# Mutations in a minibinder against a bacterial DinB family protein

The target was a bacterial DinB family protein: MKELLTPEALLTNLKDVRALTRKVIETFPEKDLFEFNIANLRPFSGMVEEFLRVMDYLFKERFQEQHTLFLEGAFPTTKAEVLTLWDRATEILDREWQKVGDYTQPFTIYQMTFSFAQWILYFIENESHHRGQGYTYLRALGIEPPFFWGRESFNN

Starting binder: SNEPFDMNDPELLADFLDRVFFFTYQFGQEVMDDIVALGKEVLAEHPEWTAKEVAEEAVDRWQAQ

Backbone model:
């Protein structure tokens, strides 16, 4: 029985999602990226920090590695550094993807047991959820968010 | 890492934060602050524990409240 979603297709999906998040980061005025929020929710920069740290958690638990891959130490304080960090994280993700092996092998993070593929889908869902909050923030600021339906892989 | 947690070491702080962030941002900043405060209490009680052990215990204590 063939897989419904190949590892290559899953990576393409993840990278497309990350490219859209990058456009949202770019679209925020710098001060608002770090400070604007609604209803005492966190600013969008805090959501971006989460996206990187949960990916580090995933790779640490999947490979039993103690080294941080994506975000060492404190989160950057400038938009330019955030974009650089995000782009480096995408490059690292692309490089490390080949090491995963069996995407269907289950493993546990804290008290939740999923395959690597399921963990990636879970984090895609999480990033998309918060990117929706980012779109709402931009509209509240009077700024048009990026075109949602476009994907980088459509042009390749 | 297997070394004792030290919040002043950027690598160990990242390891702690990676594990805590999974729970904090789905519940907001107030939960983040609470779990970090519990982490400081755990570290004071168990100065030899790793970032992983401190983070997981802090989360366990928060969930038990």
């Amino acid at each position: 029985m063939k897989e419904l979603l190949t590892p290559e297709a899953l990576l393409t999906n993840l990278k497309d999602v990350r490219a859209l998040t990058r456009k949202v980061i770019e679209t925020f005025p710098e001060k608002d990226l770090f400070e604007f929020n609604i209803a005492n929710l966190r600013p969008f920069s805090g959501m971006v920090e989460e996206f990187l740290r949960v990916m580090d958690y995933l790779f640490k638990e999947r490979f039993q590695e103690q080294h941080t891959l994506f975000l060492e130490g404190a989160f950057p304080t400038t938009k330019a550094e955030v974009l650089t960090l995000w782009d480096r994280a995408t490059e690292i993700l692309d490089r490390e993807w080949q090491k995963v092996g069996d995407y269907t092998q289950p493993f546990t993070i804290y008290q939740m047991t999923f395959s690597f593929a399921q963990w990636i889908l879970y984090f895609i869902e999480n990033e998309s959820h918060h990117r929706g909050q980012g779109y709402t923030y931009l509209r509240a600021l009077g700024i048009e968010p990026p075109f949602f339906w476009g994907r980088e892989s459509f042009n390749n | 890492s297997n070394e004792p947690f030290d919040m002043n070491d950027p690598e160990l702080l990242a390891d702690f934060l990676d594990r805590v962030f999974f729970f904090t941002y789905q519940f907001g900043q107030e939960v983040m602050d609470d779990i970090v405060a519990l982490g400081k209490e755990v570290l004071a009680e168990h100065p030899e524990w790793t970032a992983k052990e401190v983070a997981e215990e802090a989360v366990d204590r928060w969930q038990a409240q």

All structures and effects on binding were computed rather than measured.

## D18Y

D18Y, in the binder's first helix, came out behind the starting reference in the prediction. It replaced a small acid with a bulky aromatic, but neither design docked reliably, so contacts could not explain the loss.

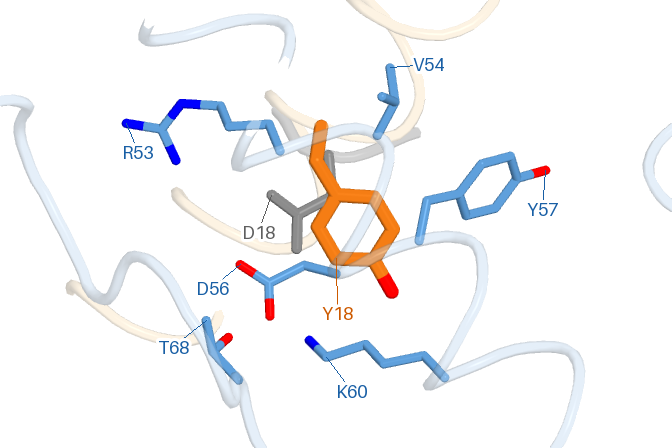
D18Y near target Arg53 and Tyr57, with the old side chain gray, the new one orange and target residues blue. Throughout, dashed lines are the polar contacts of just the one model drawn; some don't hold up in repeat predictions, and the text doesn't count them.

## F21R/Q63D

With F21R/Q63D, computed binding went down. The pair put a positive charge in the first helix and a negative one in the third. The binder's placement remained uncertain, and neither mutation could be blamed individually.

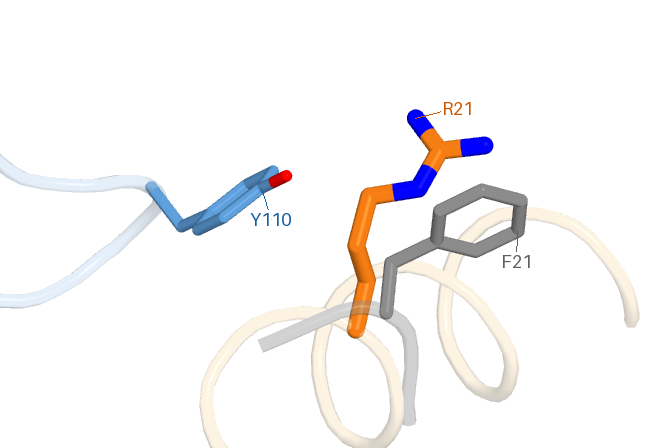
F21R near target Tyr110, with the old binder superposed on the new pose.

## Q63Y

Q63Y left computed binding about level. Exchanging an amide for an aromatic ring near the end of the third helix yielded no dependable interface to interpret.

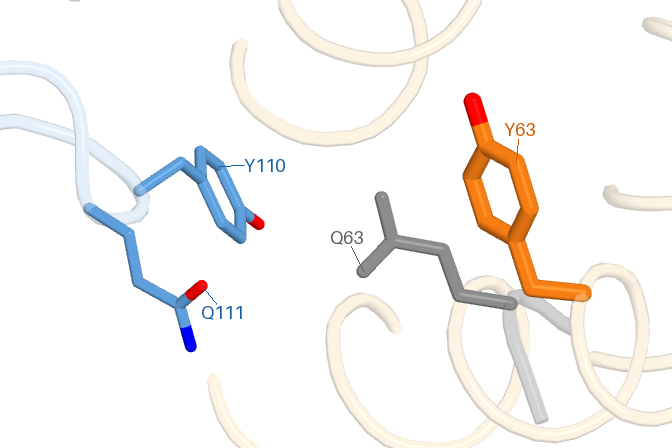
Q63Y with target Tyr110 and Gln111.

## K52T

K52T also made little difference to the prediction. Removing this positive charge from the third helix left the binding mode unresolved, and the starting design remained the reference.

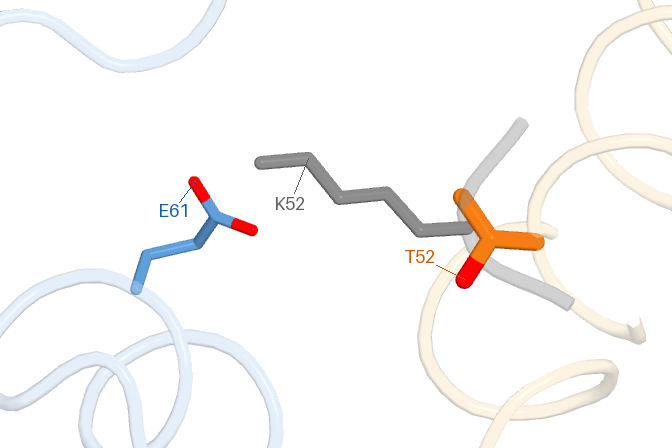
K52T with target Glu61.

## D18N/Y25M

D18N/Y25M made the modelled interaction far stronger and became the reference. The first helix now had a well-defined position on the target. Binder Asn18 lay against target Arg53 and hydrogen-bonded to it, while Met25 nestled among target Glu50, Val54, Tyr122 and Phe123. Flexible methionine plausibly fitted this largely hydrophobic pocket better than tyrosine, although the mutant did not separate the two contributions.

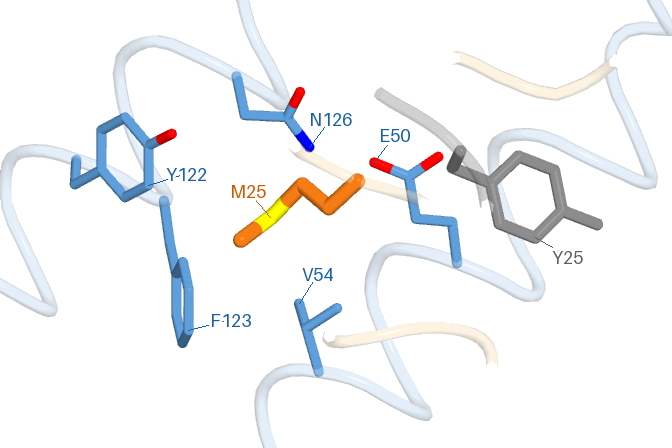
Y25M among target Glu50, Val54, Tyr122 and Phe123, with the old binder superposed on the new pose.

## L13E

L13E lowered computed binding and was dropped. Leu13, in the binder's first helix, had rested on target loop residues Gly73 and Ala74, whereas glutamate found no stable partner. The backbone hydrogen bond from binder Pro10 to target Gly73 also disappeared. New contacts, including a salt bridge from binder Arg19 to target Glu61, apparently could not offset the looser hold on this loop.

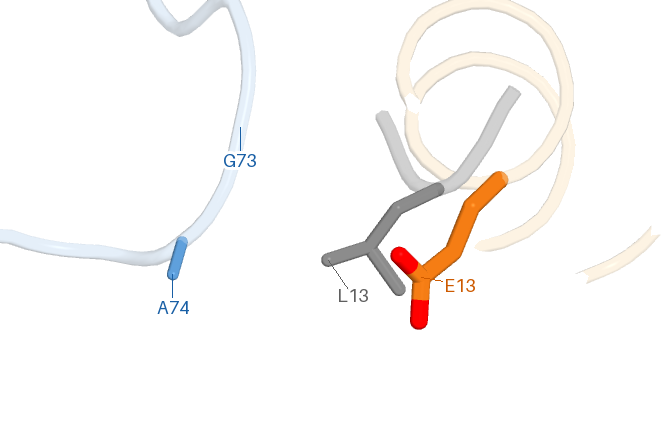
L13E beside target Gly73 and Ala74.

## E11D/F23W

The first-helix mutant E11D/F23W fell behind the reference in the prediction. Binder Glu11 had hydrogen-bonded to both the backbone and side chain of target Thr68; the shorter aspartate bonded to target His67 instead. Binder Trp23 touched target Tyr110, as phenylalanine had. Losing the Thr68 bonds was a plausible cause, but a cost from the larger ring could not be excluded.

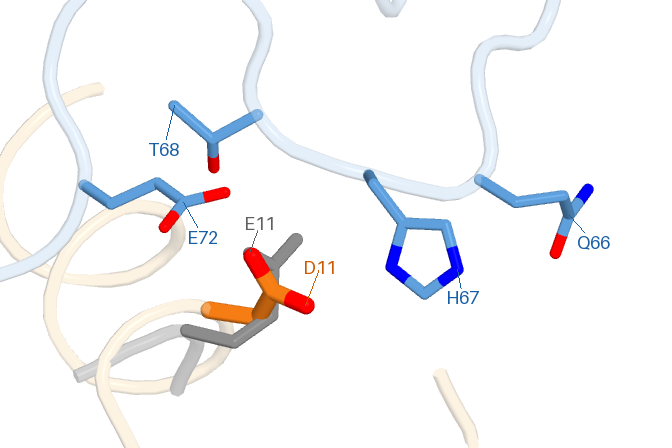
E11D with target His67, Thr68 and Glu72.

## P4R/M25A

Computed binding dropped sharply with P4R/M25A, which was discarded. Binder position 4, in a loop, made no persistent target contact as either residue. Ala25 still reached target Glu50 but lost Val54, Tyr122 and Phe123. Emptying this pocket probably drove the decline, although replacing the proline could also have affected the binder.

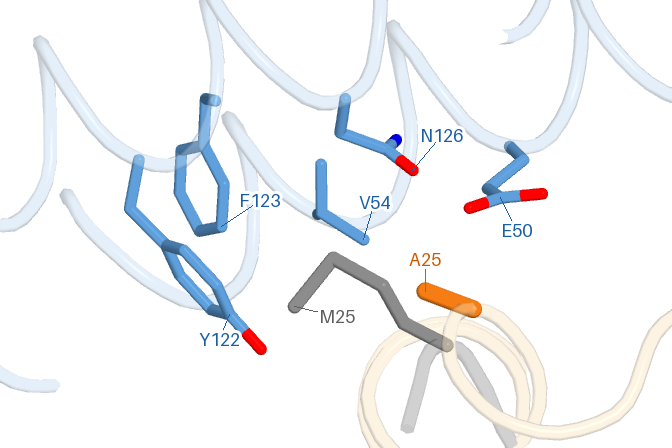
M25A facing target Glu50, Val54, Tyr122 and Phe123.

## A55F

A55F came out ahead in the prediction and was carried forward. Alanine in the binder's third helix had made no lasting contact, but phenylalanine reached target Tyr110. The added aromatic packing seemingly outweighed two losses: a backbone hydrogen bond between binder Arg19 and that tyrosine, and contact between binder Ala14 and target Glu72.

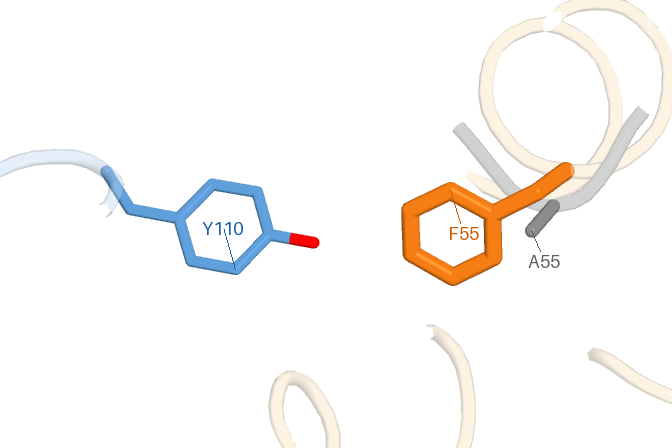
A55F beside target Tyr110.

## N18W

The modelled interaction became far weaker with N18W. In the reference, binder Asn18 contacted target Arg53 and Tyr57 and hydrogen-bonded to the arginine. With tryptophan, the binder could no longer be placed reliably. Together with D18Y, this suggested too little room for a large ring against this target helix, and asparagine stayed.

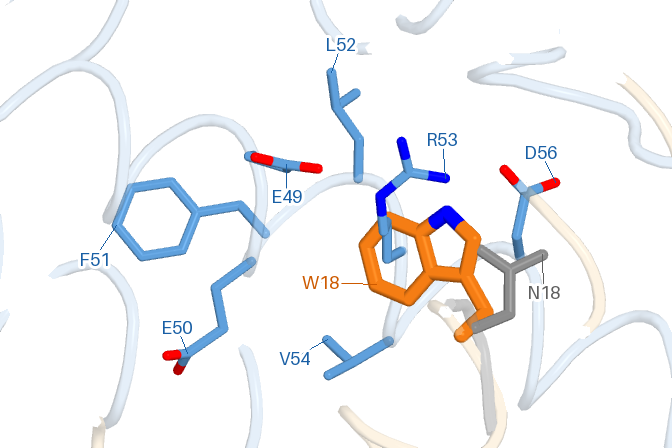
N18W near target Glu50, Arg53 and Val54, with the mutant superposed on the reference pose.

## Q29D/A37S

Q29D/A37S produced no clear change in computed binding and was not retained. In the binder's second helix, Asp29 kept glutamine's contact with target Arg42 and added a salt bridge and a hydrogen bond to its backbone. Binder position 37 stayed out of the interface. The cost of stripping water from the charges may have cancelled the new bonds.

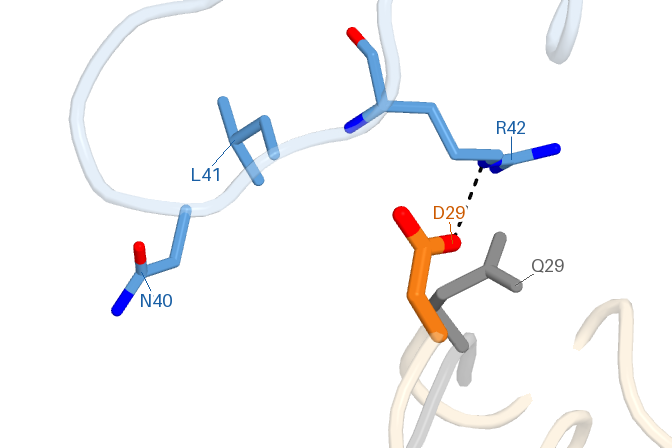
Q29D with target Asn40, Leu41 and Arg42.

## F21I

F21I finished far behind the reference in the prediction. Phe21, in the binder's first helix, had spanned target Glu49, Glu50 and Arg53, while isoleucine reached only the last two. A broad, flat ring probably covered the nonpolar stems of these charged side chains better than a compact, branched group.

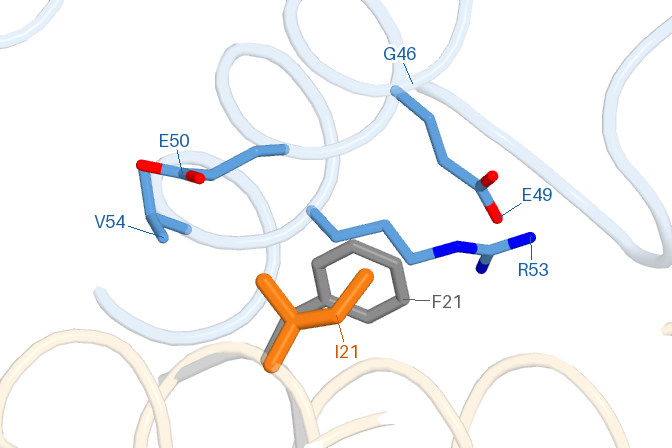
F21I against target Glu49, Glu50 and Arg53.

## R19Y

R19Y greatly weakened the modelled interaction and was rejected. Tyrosine preserved this first-helix position's contact with target Tyr57 and removed a positive charge near target Lys60, which gained a salt bridge to binder Glu11. Binder Asn18, however, lost its hydrogen bond to target Arg53. These mixed changes did not explain so large a decline.

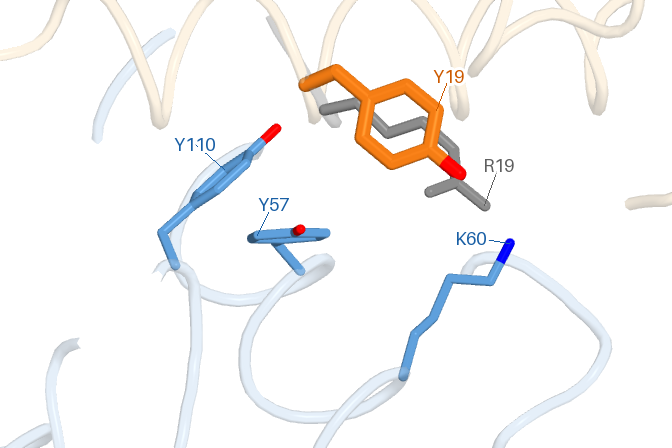
R19Y with target Tyr57, Lys60 and Tyr110.

## P10K

Computed binding held roughly steady with P10K, and proline was kept. Both residues, at the start of the binder's first helix, formed a backbone-to-backbone hydrogen bond with target Gly73. Such a bond needs no particular side chain, which may explain the tolerance; lysine's extra packing against Gly73 brought no evident benefit.

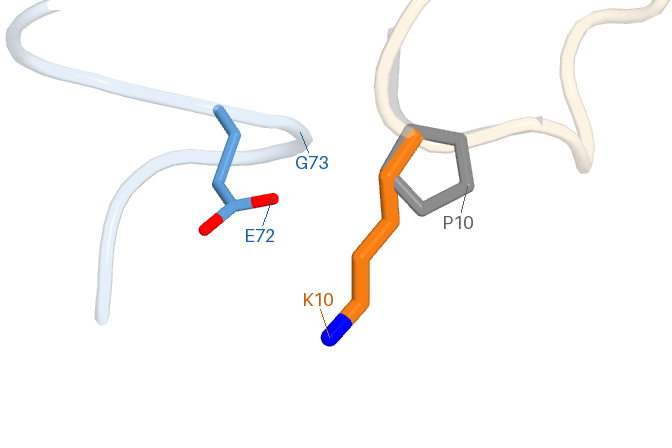
P10K beside target Glu72 and Gly73.

## Q26L

With Q26L, computed binding went up, and the mutant became the reference. Glutamine, late in the binder's first helix, had lacked a consistent partner, whereas leucine settled against target Met112, Trp119 and Tyr122. Binder Met25 also gained contact with target Asn126. Covering the hydrophobic patch likely explained the gain, which came despite the loss of binder Asn18's hydrogen bond to target Arg53.

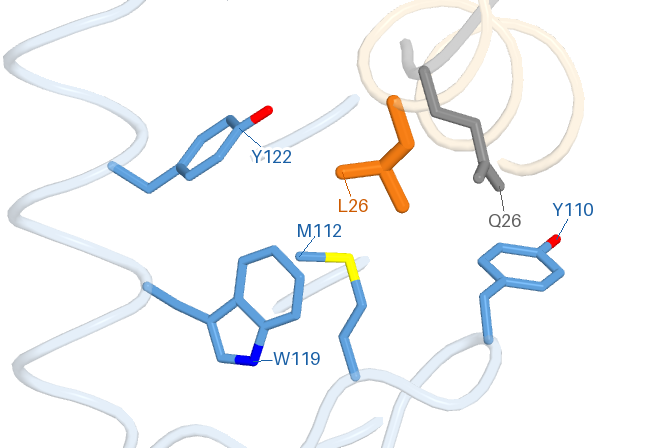
Q26L among target Met112, Trp119 and Tyr122.

## A14S

A14S roughly matched the reference in the prediction and was not adopted. Serine maintained this first-helix position's contact with target Thr68 and added hydrogen bonds to the backbones of target Leu71 and Gly73. These may merely have replaced bonds to water.

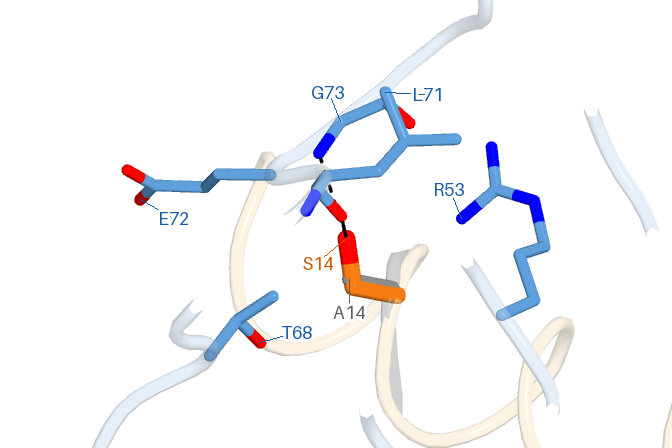
A14S with target Thr68, Leu71 and Gly73.

## Q29E

The modelled interaction was about as strong with Q29E, so glutamine remained. A salt bridge to target Arg42 replaced binder Gln29's hydrogen bond, with packing preserved. As with Q29D/A37S, an acid facing this loop arginine offered no apparent advantage.

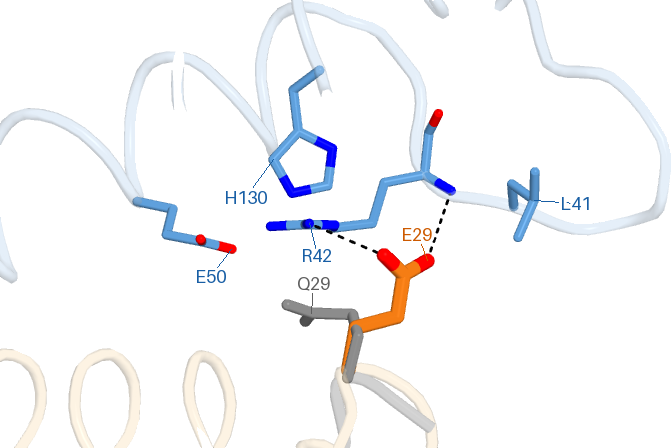
Q29E near target Leu41 and Arg42.

## The final design and what the predictions favored

The best design carried D18N/Y25M/Q26L/A55F and came out far ahead of the start in the prediction, with a confidently modelled interface.

Final binder: SNEPFDMNDPELLADFLNRVFFFTMLFGQEVMDDIVALGKEVLAEHPEWTAKEVFEEAVDRWQAQ

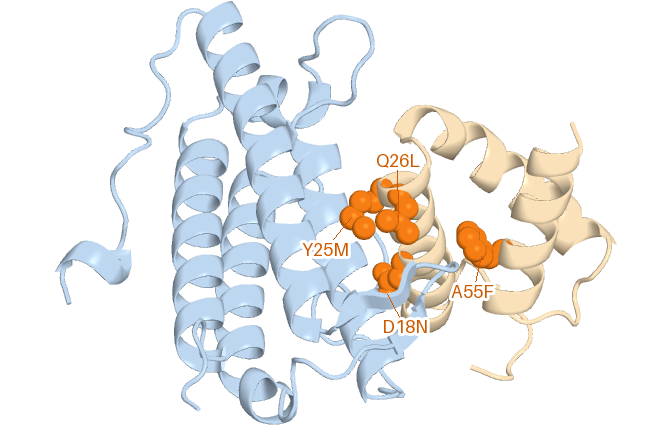
The final complex, with the target pale blue, the binder pale orange and side chains differing from the start as orange spheres.

The predictions favored an interface carried mainly by hydrophobic side chains on the binder's first helix. Long, flexible Met25 filled the pocket at target Val54, Tyr122 and Phe123, and Leu26 covered target Met112 and Trp119. Aromatic Phe21 lay across target Glu49, Glu50 and Arg53, while Phe22, never mutated, met a cluster including target Tyr57, Trp119 and Phe123. From the third helix, Phe55 joined binder Phe23 and Phe27 around target Tyr110.

Around this core, the models preferred binder Leu13 against the target's Gly73 loop, compact Asn18, Arg19 over tyrosine and, less certainly, Glu11 long enough to reach target Thr68. Extra polar bonds from binder positions 14 and 29 brought no clear predicted gain. The changes to avoid, on these predictions, were large rings at binder position 18, tyrosine at 19, an acid at 13, and smaller side chains at 21 and probably 25.